Side-chain requirements for a nanobody against a bacterial VRR-NUC domain-containing protein

The chosen site on this bacterial VRR-NUC domain-containing protein mixes nonpolar side chains with acidic and basic ones. A binder must cover the former while leaving the latter either solvated or suitably paired, since burying an unpartnered charge is costly. All structures and binding outcomes described here are computed, and none has been measured.

Target sequence: MTEQQIQKEIIKYLESIGAYTIKTIRTNRAGTPDIIACLDGKFIAIEVKRKGNKPTPLQLAKIEQIRASGGIAFIAYSKDDVVKCLSGSF

Starting nanobody (VHH): QVKLQQSGGGLVQPGGSLRLSCAASESSSGFAFAGWYRQAPGNQRELVATINLRGRTKYADSVKGRFTISRDNAKNTVYLQMNNLEPGDTAVYYCNLQDGLYPSEPENYWGQGTQVTVSS

The two are predicted to dock like this:
């Protein structure tokens, strides 16, 4: 699947569970995650990658900045990663 | 990198209450799951309670209605409120935090353990 196809599946899932979503195109910050969402009053940011691709150091730094501000941020290779993070258990 | 500091254990009489805390040295918003486990002498470590990012909780049957797990993401802390304690609750309690940076390959962090003793 292309990165864009994975992003579409993730957005569809997030909206199905009540999230307001934004697909980022151009922001005032380099390395901003591909998907931003509000769910249950929480700020969520998701960096999407195809299998075999790694996040850049800048993308990881932005994830850490979002987390330090109290947001939820992570890397997703599929919709299933998002489901595990938001709805899974041990 | 991530260090967990537990506090709040001790000796209490039956029917008493204790609140356990587990503070992470780094942002707790990266922890997809948090849980409390306990281990009594001669037993395997058993799950007590879990809480996910969305606040959904699960409890062992033996503690339902008496124990409450909660999390405070702003303080990077997870809590276990223990009410109506019984001698059978005597154990070392461990917190577990699961980093969800890569949800399919999560990293687990464990606290050092805290002793809870319930005796008459």
């Amino acid at each position: 699947m292309t990165e864009q196809q994975i992003q579409k599946e993730i957005i569809k899932y997030l909206e199905s569970i009540g999230a307001y979503t934004i697909k980022t195109i151009r922001t005032n910050r380099a390395g901003t995650p591909d998907i931003i969402a509000c769910l249950d009053g929480k700020f969520i940011a998701i960096e999407v990658k195809r299998k075999g691709n790694k996040p850049t150091p800048l993308q990881l730094a932005k994830i850490e900045q979002i987390r330090a501000s109290g947001g939820i941020a992570f890397i997703a290779y599929s919709k299933d990663d998002v489901v595990k993070c938001l709805s899974g258990s041990f | 990198q991530v260090k967990l500091q537990q506090s709040g254990g001790g000796l209490v009489q039956p029917g008493g209450s204790l609140r356990l805390s587990c503070a992470a040295s780094e942002s707790s918003s990266g922890f997809a799951f948090a849980g409390w486990y306990r281990q009594a002498p001669g037993n395997q470590r058993e799950l007590v309670a879990t809480i996910n990012l969305r606040g959904r909780t699960k409890y062992a049957d033996s503690v339902k209605g008496r124990f409450t797990i909660s999390r405070d993401n702003a303080k990077n802390t997870v809590y276990l409120q223990m009410n109506n304690l019984e001698p059978g609750d005597t154990a070392v309690y461990y917190c577990n935090l699961q980093d969800g940076l890569y949800p399919s390959e999560p990293e687990n962090y464990w606290g050092q353990g805290t002793q809870v003793t319930v005796s008459s």

Both chains are numbered sequentially, without antibody-specific numbering. Initially, the binder's CDR1 hydrogen-bonds to the backbone of target Arg67 and reaches the target's C-terminal tail. CDR2 lies against target Leu39, Asp40 and Ile72, while CDR3 extends across target Leu60, Ile63, Phe74, Ile75 and Tyr77. Each variant carries two substitutions in the binder and is compared with the current lead, at first the starting nanobody.

1. F33L+R56Y is predicted to bind better and becomes the current lead. In CDR1, Leu33 retains the phenylalanine's contacts with target Ser89 and Phe90 but not Gly88, whose backbone now hydrogen-bonds to binder Asn52. Position 56 in CDR2 makes no persistent contact as either residue. The smaller leucine may let the tail settle closer, although the two contributions cannot be separated.

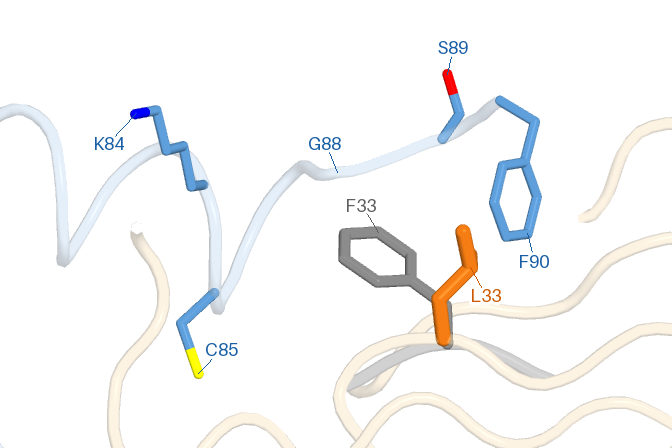
F33L beside target Gly88, Ser89 and Phe90, with the old side chain gray, the new one orange and target residues blue. These views use one predicted model apiece and draw its polar contacts as dashes; a bond that most other predictions lack is treated as absent in the text.

2. D99N+G100Y, in CDR3, is predicted to bind far worse and is discarded. The salt bridge from binder Asp99 to target Arg67 becomes a neutral hydrogen bond. Tyr100 rests on target Lys84 and Cys85, while binder Ser104 loses its hydrogen bond to target Asp81. Lost charge pairing and a displaced loop are both plausible causes.

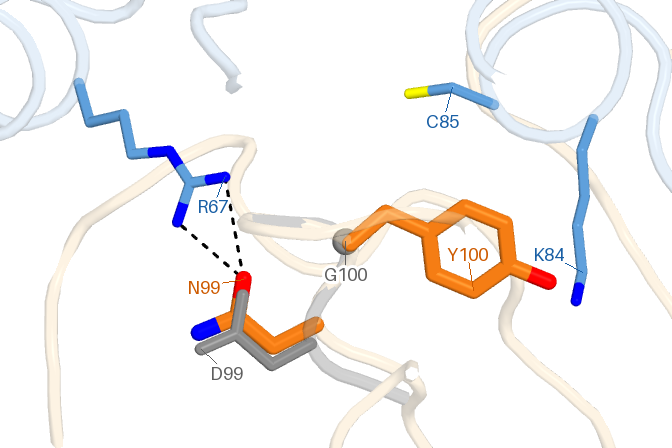
D99N and G100Y with target Arg67, Lys84 and Cys85.

3. With Q98R+L101A, the modelled interaction gets much weaker, and the lead stands. Binder Arg98 adds a hydrogen bond to the backbone of target Phe90. Ala101 preserves the backbone hydrogen bond to target Ile75 but forfeits the leucine's packing against Leu60, Ile63 and Ile75. Its methyl group is probably too short to cover this nonpolar patch.

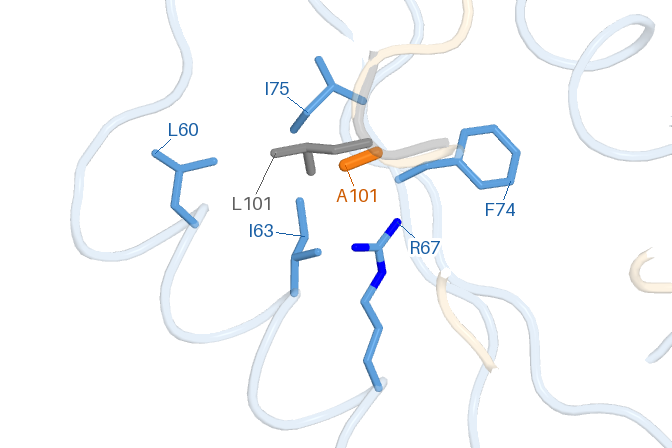
L101A with target Leu60, Ile63 and Ile75.

4. R54N+Y102W is expected to be a much weaker binder and is not retained. In the lead, binder Arg54 pairs with target Asp40 and lies along Leu39 and Leu86, while binder Tyr102 contacts target Pro55, Ile75 and Tyr77. The variant cannot be placed reliably, so it is uncertain whether the lost charge or the larger ring matters more.

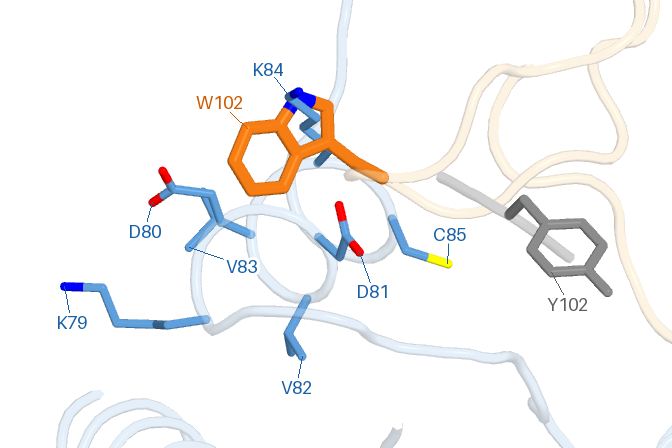
Y102W, with the variant laid onto the earlier design's pose, shown with target residues Lys79 to Cys85.

5. A32M+G55D is predicted to be advantageous and is carried forward. Binder Met32 extends the alanine's contact with target Cys85 to Lys84. Asp55, replacing a CDR2 glycine that had no lasting contact, forms a salt bridge with target Lys42. Either addition could outweigh the lost contact between binder Gln98 and target Phe90.

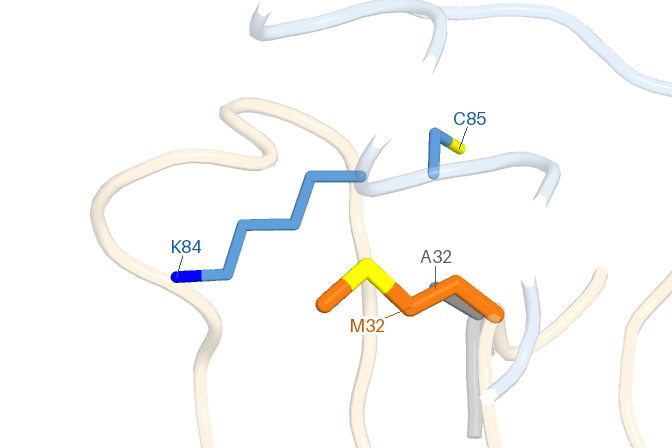
A32M with target Lys84 and Cys85.

6. K58D+G100Y is predicted to bind more weakly and is set aside. Binder position 58 loses its hydrogen bond to target Ser89. Tyr100 now presses against target Arg67, Ile72, Phe74 and Cys85, a region the glycine only grazed. Additional contact evidently does not ensure a gain, and the ring may crowd the loop.

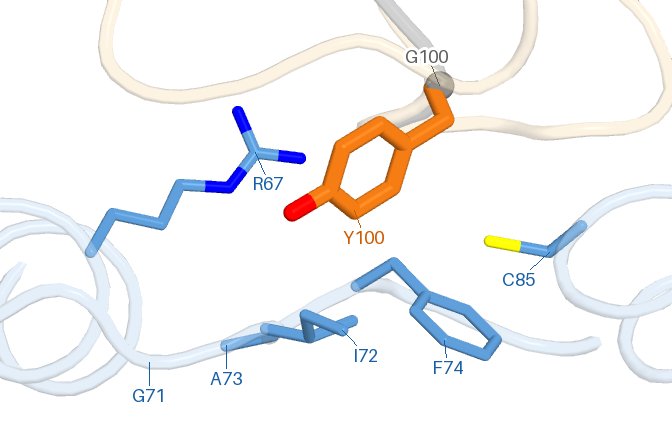
G100Y with target Arg67, Ile72, Phe74 and Cys85.

7. L101E+S104W is predicted to be severely damaging, so the lead is kept. No dependable pose emerges. Glu101 would bring a carboxylate to the patch formed by target Leu60, Ile63 and Ile75, presumably at a desolvation cost. Trp104 adds bulk where the serine only brushed target Asp81 and Lys84.

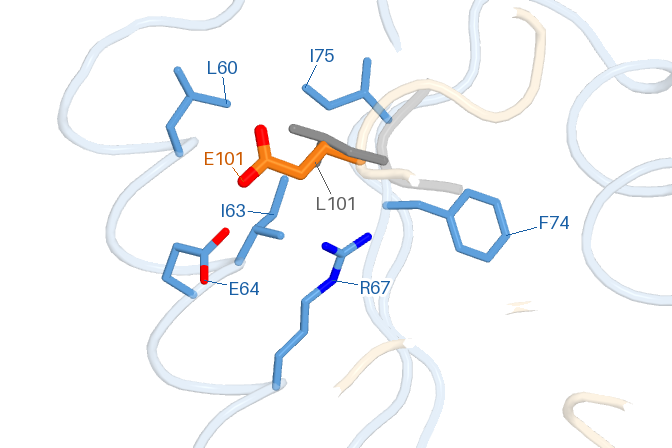
L101E with target Leu60, Ile63, Glu64 and Ile75.

8. S29E+L101M is predicted to be tolerated, with no clear change, and does not replace the lead. Binder residue 29 shifts from target Arg67 to Gly70. Met101 gives up target Leu60 but covers Ile63, Arg67 and Ile75 and keeps the backbone hydrogen bond. A flexible nonpolar chain thus seems an adequate substitute for leucine.

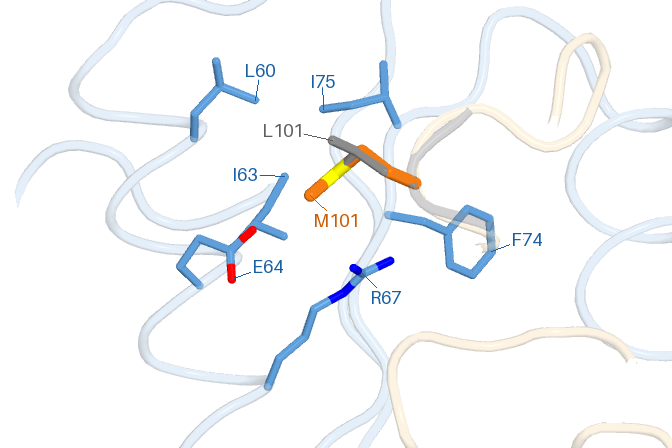
L101M with target Leu60, Ile63, Arg67 and Ile75.

9. G30H+A34I is expected to be a stronger binder and becomes the current lead. In CDR1, His30 lies against target Arg67, which the glycine scarcely reached, and binder Leu53 gains contact with target Leu86. Position 34 makes no sustained target contact before or after, so any effect there is probably indirect. The gain comes despite binder framework Arg71 approaching the like-charged target Lys42.

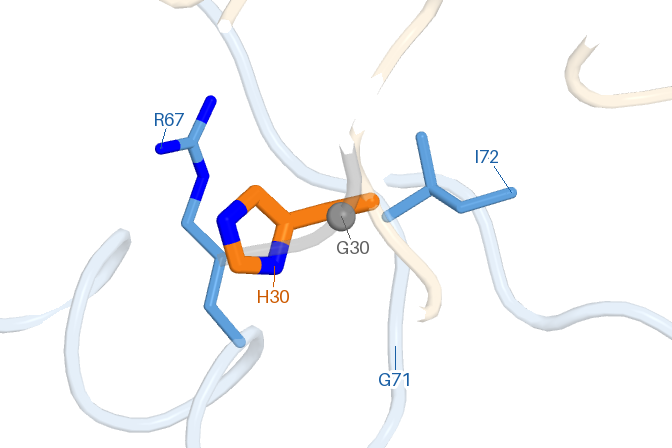
G30H with target Arg67, Gly71 and Ile72.

10. For L33M+Y102D, the modelled interaction gets much weaker, and the variant is dropped. Binder residue 33 moves from target Ser89 to Gly88. Asp102 loses target Pro55 and hardly reaches Ile75 and Tyr77, suggesting that a short, charged group cannot replace the ring. Hydrogen bonds from binder Ser27 and Asn52 to the target backbone also disappear.

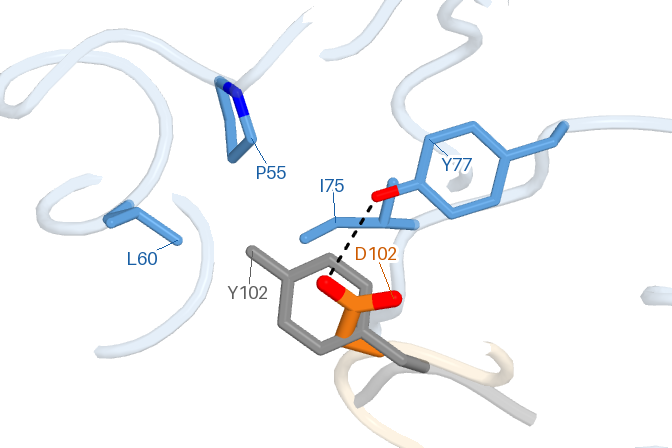
Y102D with target Pro55, Ile75 and Tyr77.

11. L101N+P103Q is predicted to bind far more weakly and is not pursued. Polar amides replace both binder Leu101 and Pro103, which normally sits on target Phe74, Asp81 and Cys85. The pose is too uncertain to assign new contacts, but reduced nonpolar burial and a looser CDR3 are reasonable explanations.

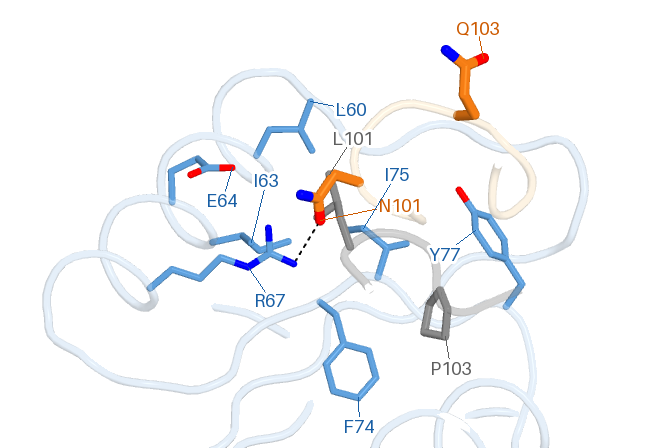
L101N and P103Q with target Leu60, Ile63, Phe74 and Ile75.

12. H30G+L101P is predicted to be highly damaging, leaving the lead unchanged. Binder residue 30 largely withdraws from target Arg67. Pro101 keeps a backbone hydrogen bond to target Ile75, but of the leucine's packing partners only Leu60 remains. Elsewhere, contacts are both gained and lost. The compact ring probably leaves too much of the patch uncovered.

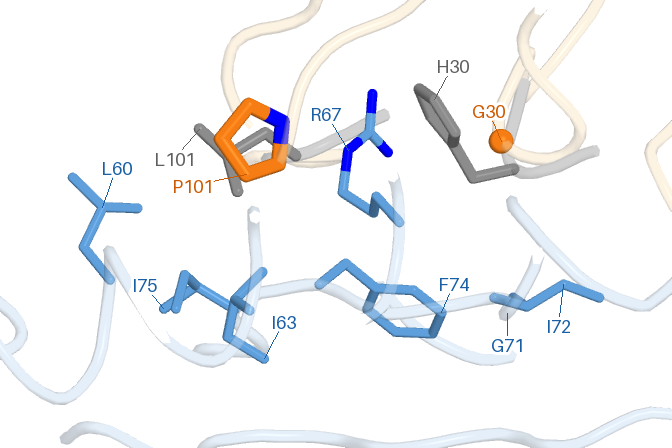
H30G and L101P with target Leu60, Ile63, Arg67 and Ile75.

13. G100W+P103F is expected to be a far weaker binder and is rejected. Trp100 contacts target Lys84, and Phe103 meets the same target residues as the proline: Phe74, Asp81 and Cys85. However, binder Ser27, Leu33 and Leu47 lose contacts while others form. The two large rings may shift the whole nanobody on the surface.

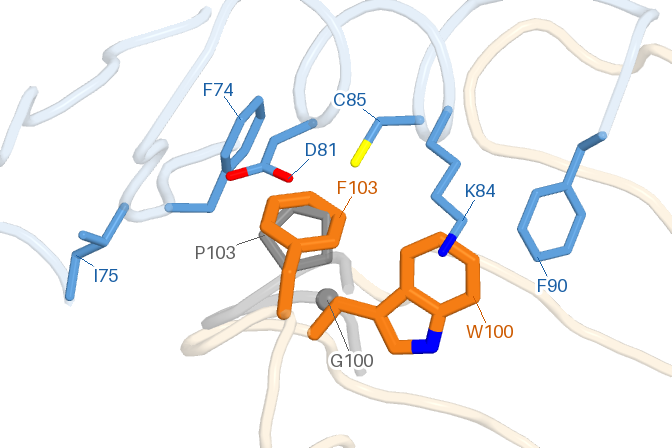
G100W and P103F with target Phe74, Asp81, Lys84 and Cys85.

14. L33W+P103H is predicted to bind much worse and is not kept. Larger rings replace the binder's leucine at target Ser89 and its proline at target Phe74, Asp81 and Cys85. Crowding is conceivable at either position, but without a trustworthy pose the cause remains unresolved.

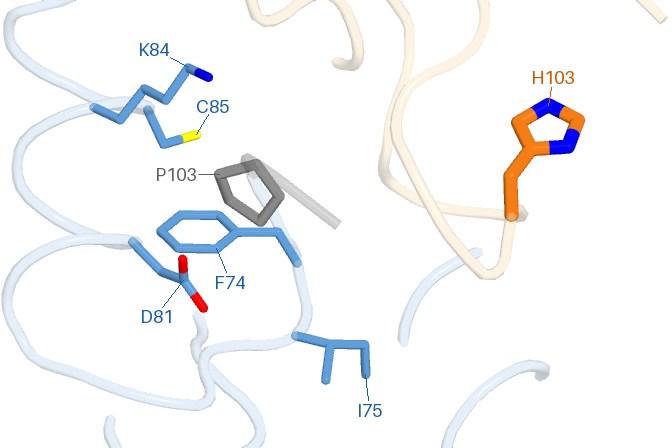
P103H, with the variant laid onto the earlier design's pose, near target Phe74, Asp81 and Cys85.

15. L33T+P106W makes the modelled interaction far weaker, and the lead holds. Thr33 contacts target Phe90 instead of Ser89, while CDR3 position 106 only skims target Lys84 as either residue. Binder Asn52 switches its hydrogen bond from target Gly88 to Ser87, and binder Ser27 and Leu53 each lose a contact. An altered fit around the tail may contribute.

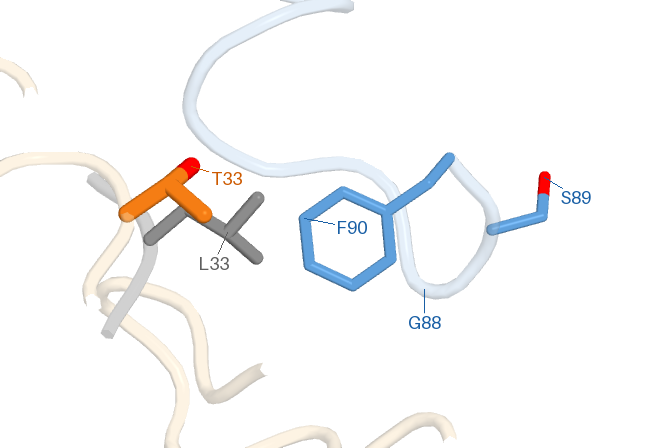
L33T with target Gly88, Ser89 and Phe90.

16. H30G+L33F, which restores two starting residues, is predicted to bind worse and is discarded. Gly30 makes little contact with target Arg67, and Phe33 moves from target Ser89 to Phe90. Binder Ser29 gains hydrogen bonds to the target backbone, but the bond from binder Asn52 to target Gly88 is lost. This supports keeping His30 and Leu33 together without apportioning credit.

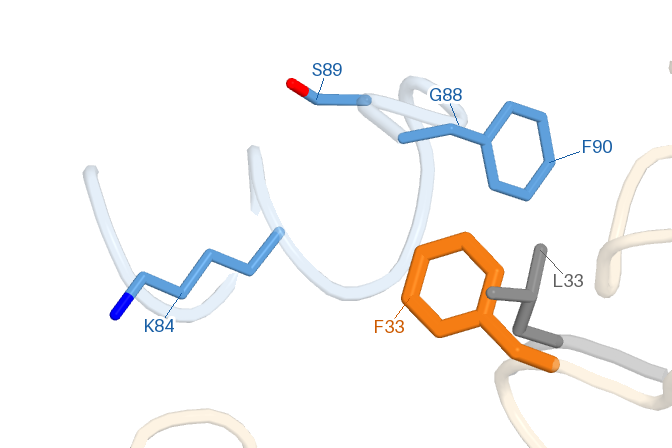
L33F with target Gly88, Ser89 and Phe90.

17. H30G+L101A is predicted to bind much more weakly and is not adopted. Gly30 trades packing against target Arg67 for a hydrogen bond from its backbone. Ala101 again retains only its backbone bond to target Ile75, and binder Tyr102 again loses target Tyr77. Because H30G accompanies a milder loss in variant 16, the shortened side chain at 101 is the likelier main cause.

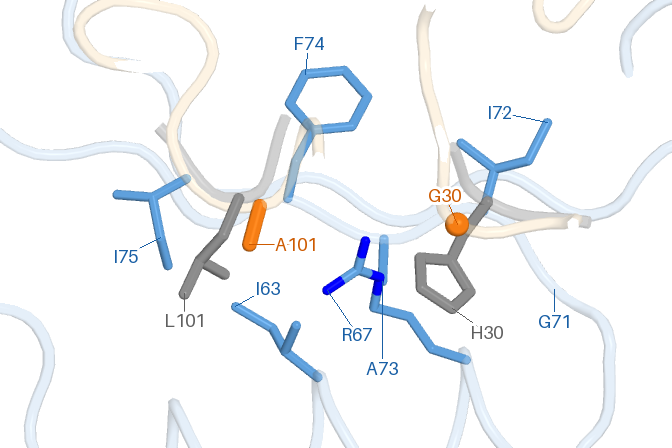
H30G and L101A with target Ile63, Arg67 and Ile75.

18. S29D+Y102E is expected to be a much weaker binder and is set aside. Asp29 loosens the serine's contact with target Gly70. Glu102 reaches target Ile75 and hydrogen-bonds to Tyr77, but loses Pro55, while binder Ser27 and Leu33 also lose contacts. As with aspartate, a carboxylate appears to be a poor replacement for the aromatic surface.

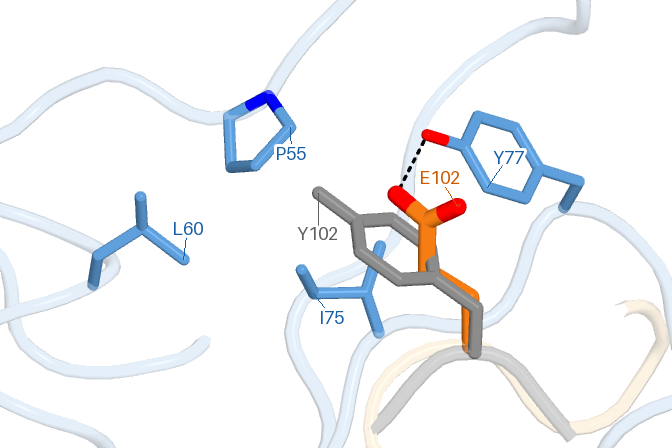
Y102E with target Pro55, Ile75 and Tyr77.

The best design overall is variant 9, which accumulates G30H+A32M+F33L+A34I+G55D+R56Y. It is predicted to bind far more tightly than the starting nanobody, and its interface is modelled with confidence.

Final sequence: QVKLQQSGGGLVQPGGSLRLSCAASESSSHFMLIGWYRQAPGNQRELVATINLRDYTKYADSVKGRFTISRDNAKNTVYLQMNNLEPGDTAVYYCNLQDGLYPSEPENYWGQGTQVTVSS

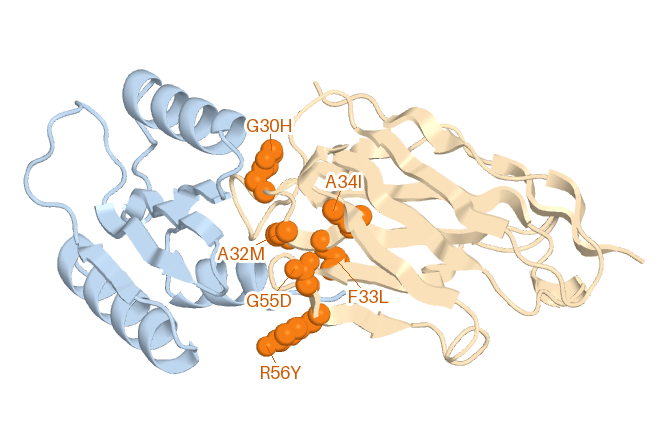
The whole final complex, with the target pale blue, the binder pale orange and side chains that differ from the start as orange spheres.

The predictions favor conserving the CDR3 core, although paired substitutions make each positional preference an inference. Binder position 101 needs a sizeable nonpolar chain, leucine or methionine, over target Ile63 and Ile75; the backbone hydrogen bond alone appears insufficient. Tyr102 is favored against target Pro55, Ile75 and Tyr77, Pro103 against target Phe74, and glycine at binder position 100.

Around this core, the predictions favor complementary charges: binder Asp99 with target Arg67, binder Arg54 with target Asp40, and binder Asp55 with target Lys42. In CDR1 they favor histidine at 30 against target Arg67, methionine at 32 against target Lys84 and Cys85, and leucine at 33 beside the tail. They disfavor short or polar residues at binder position 101, acids at 102, and large rings at 33, 100 and 103.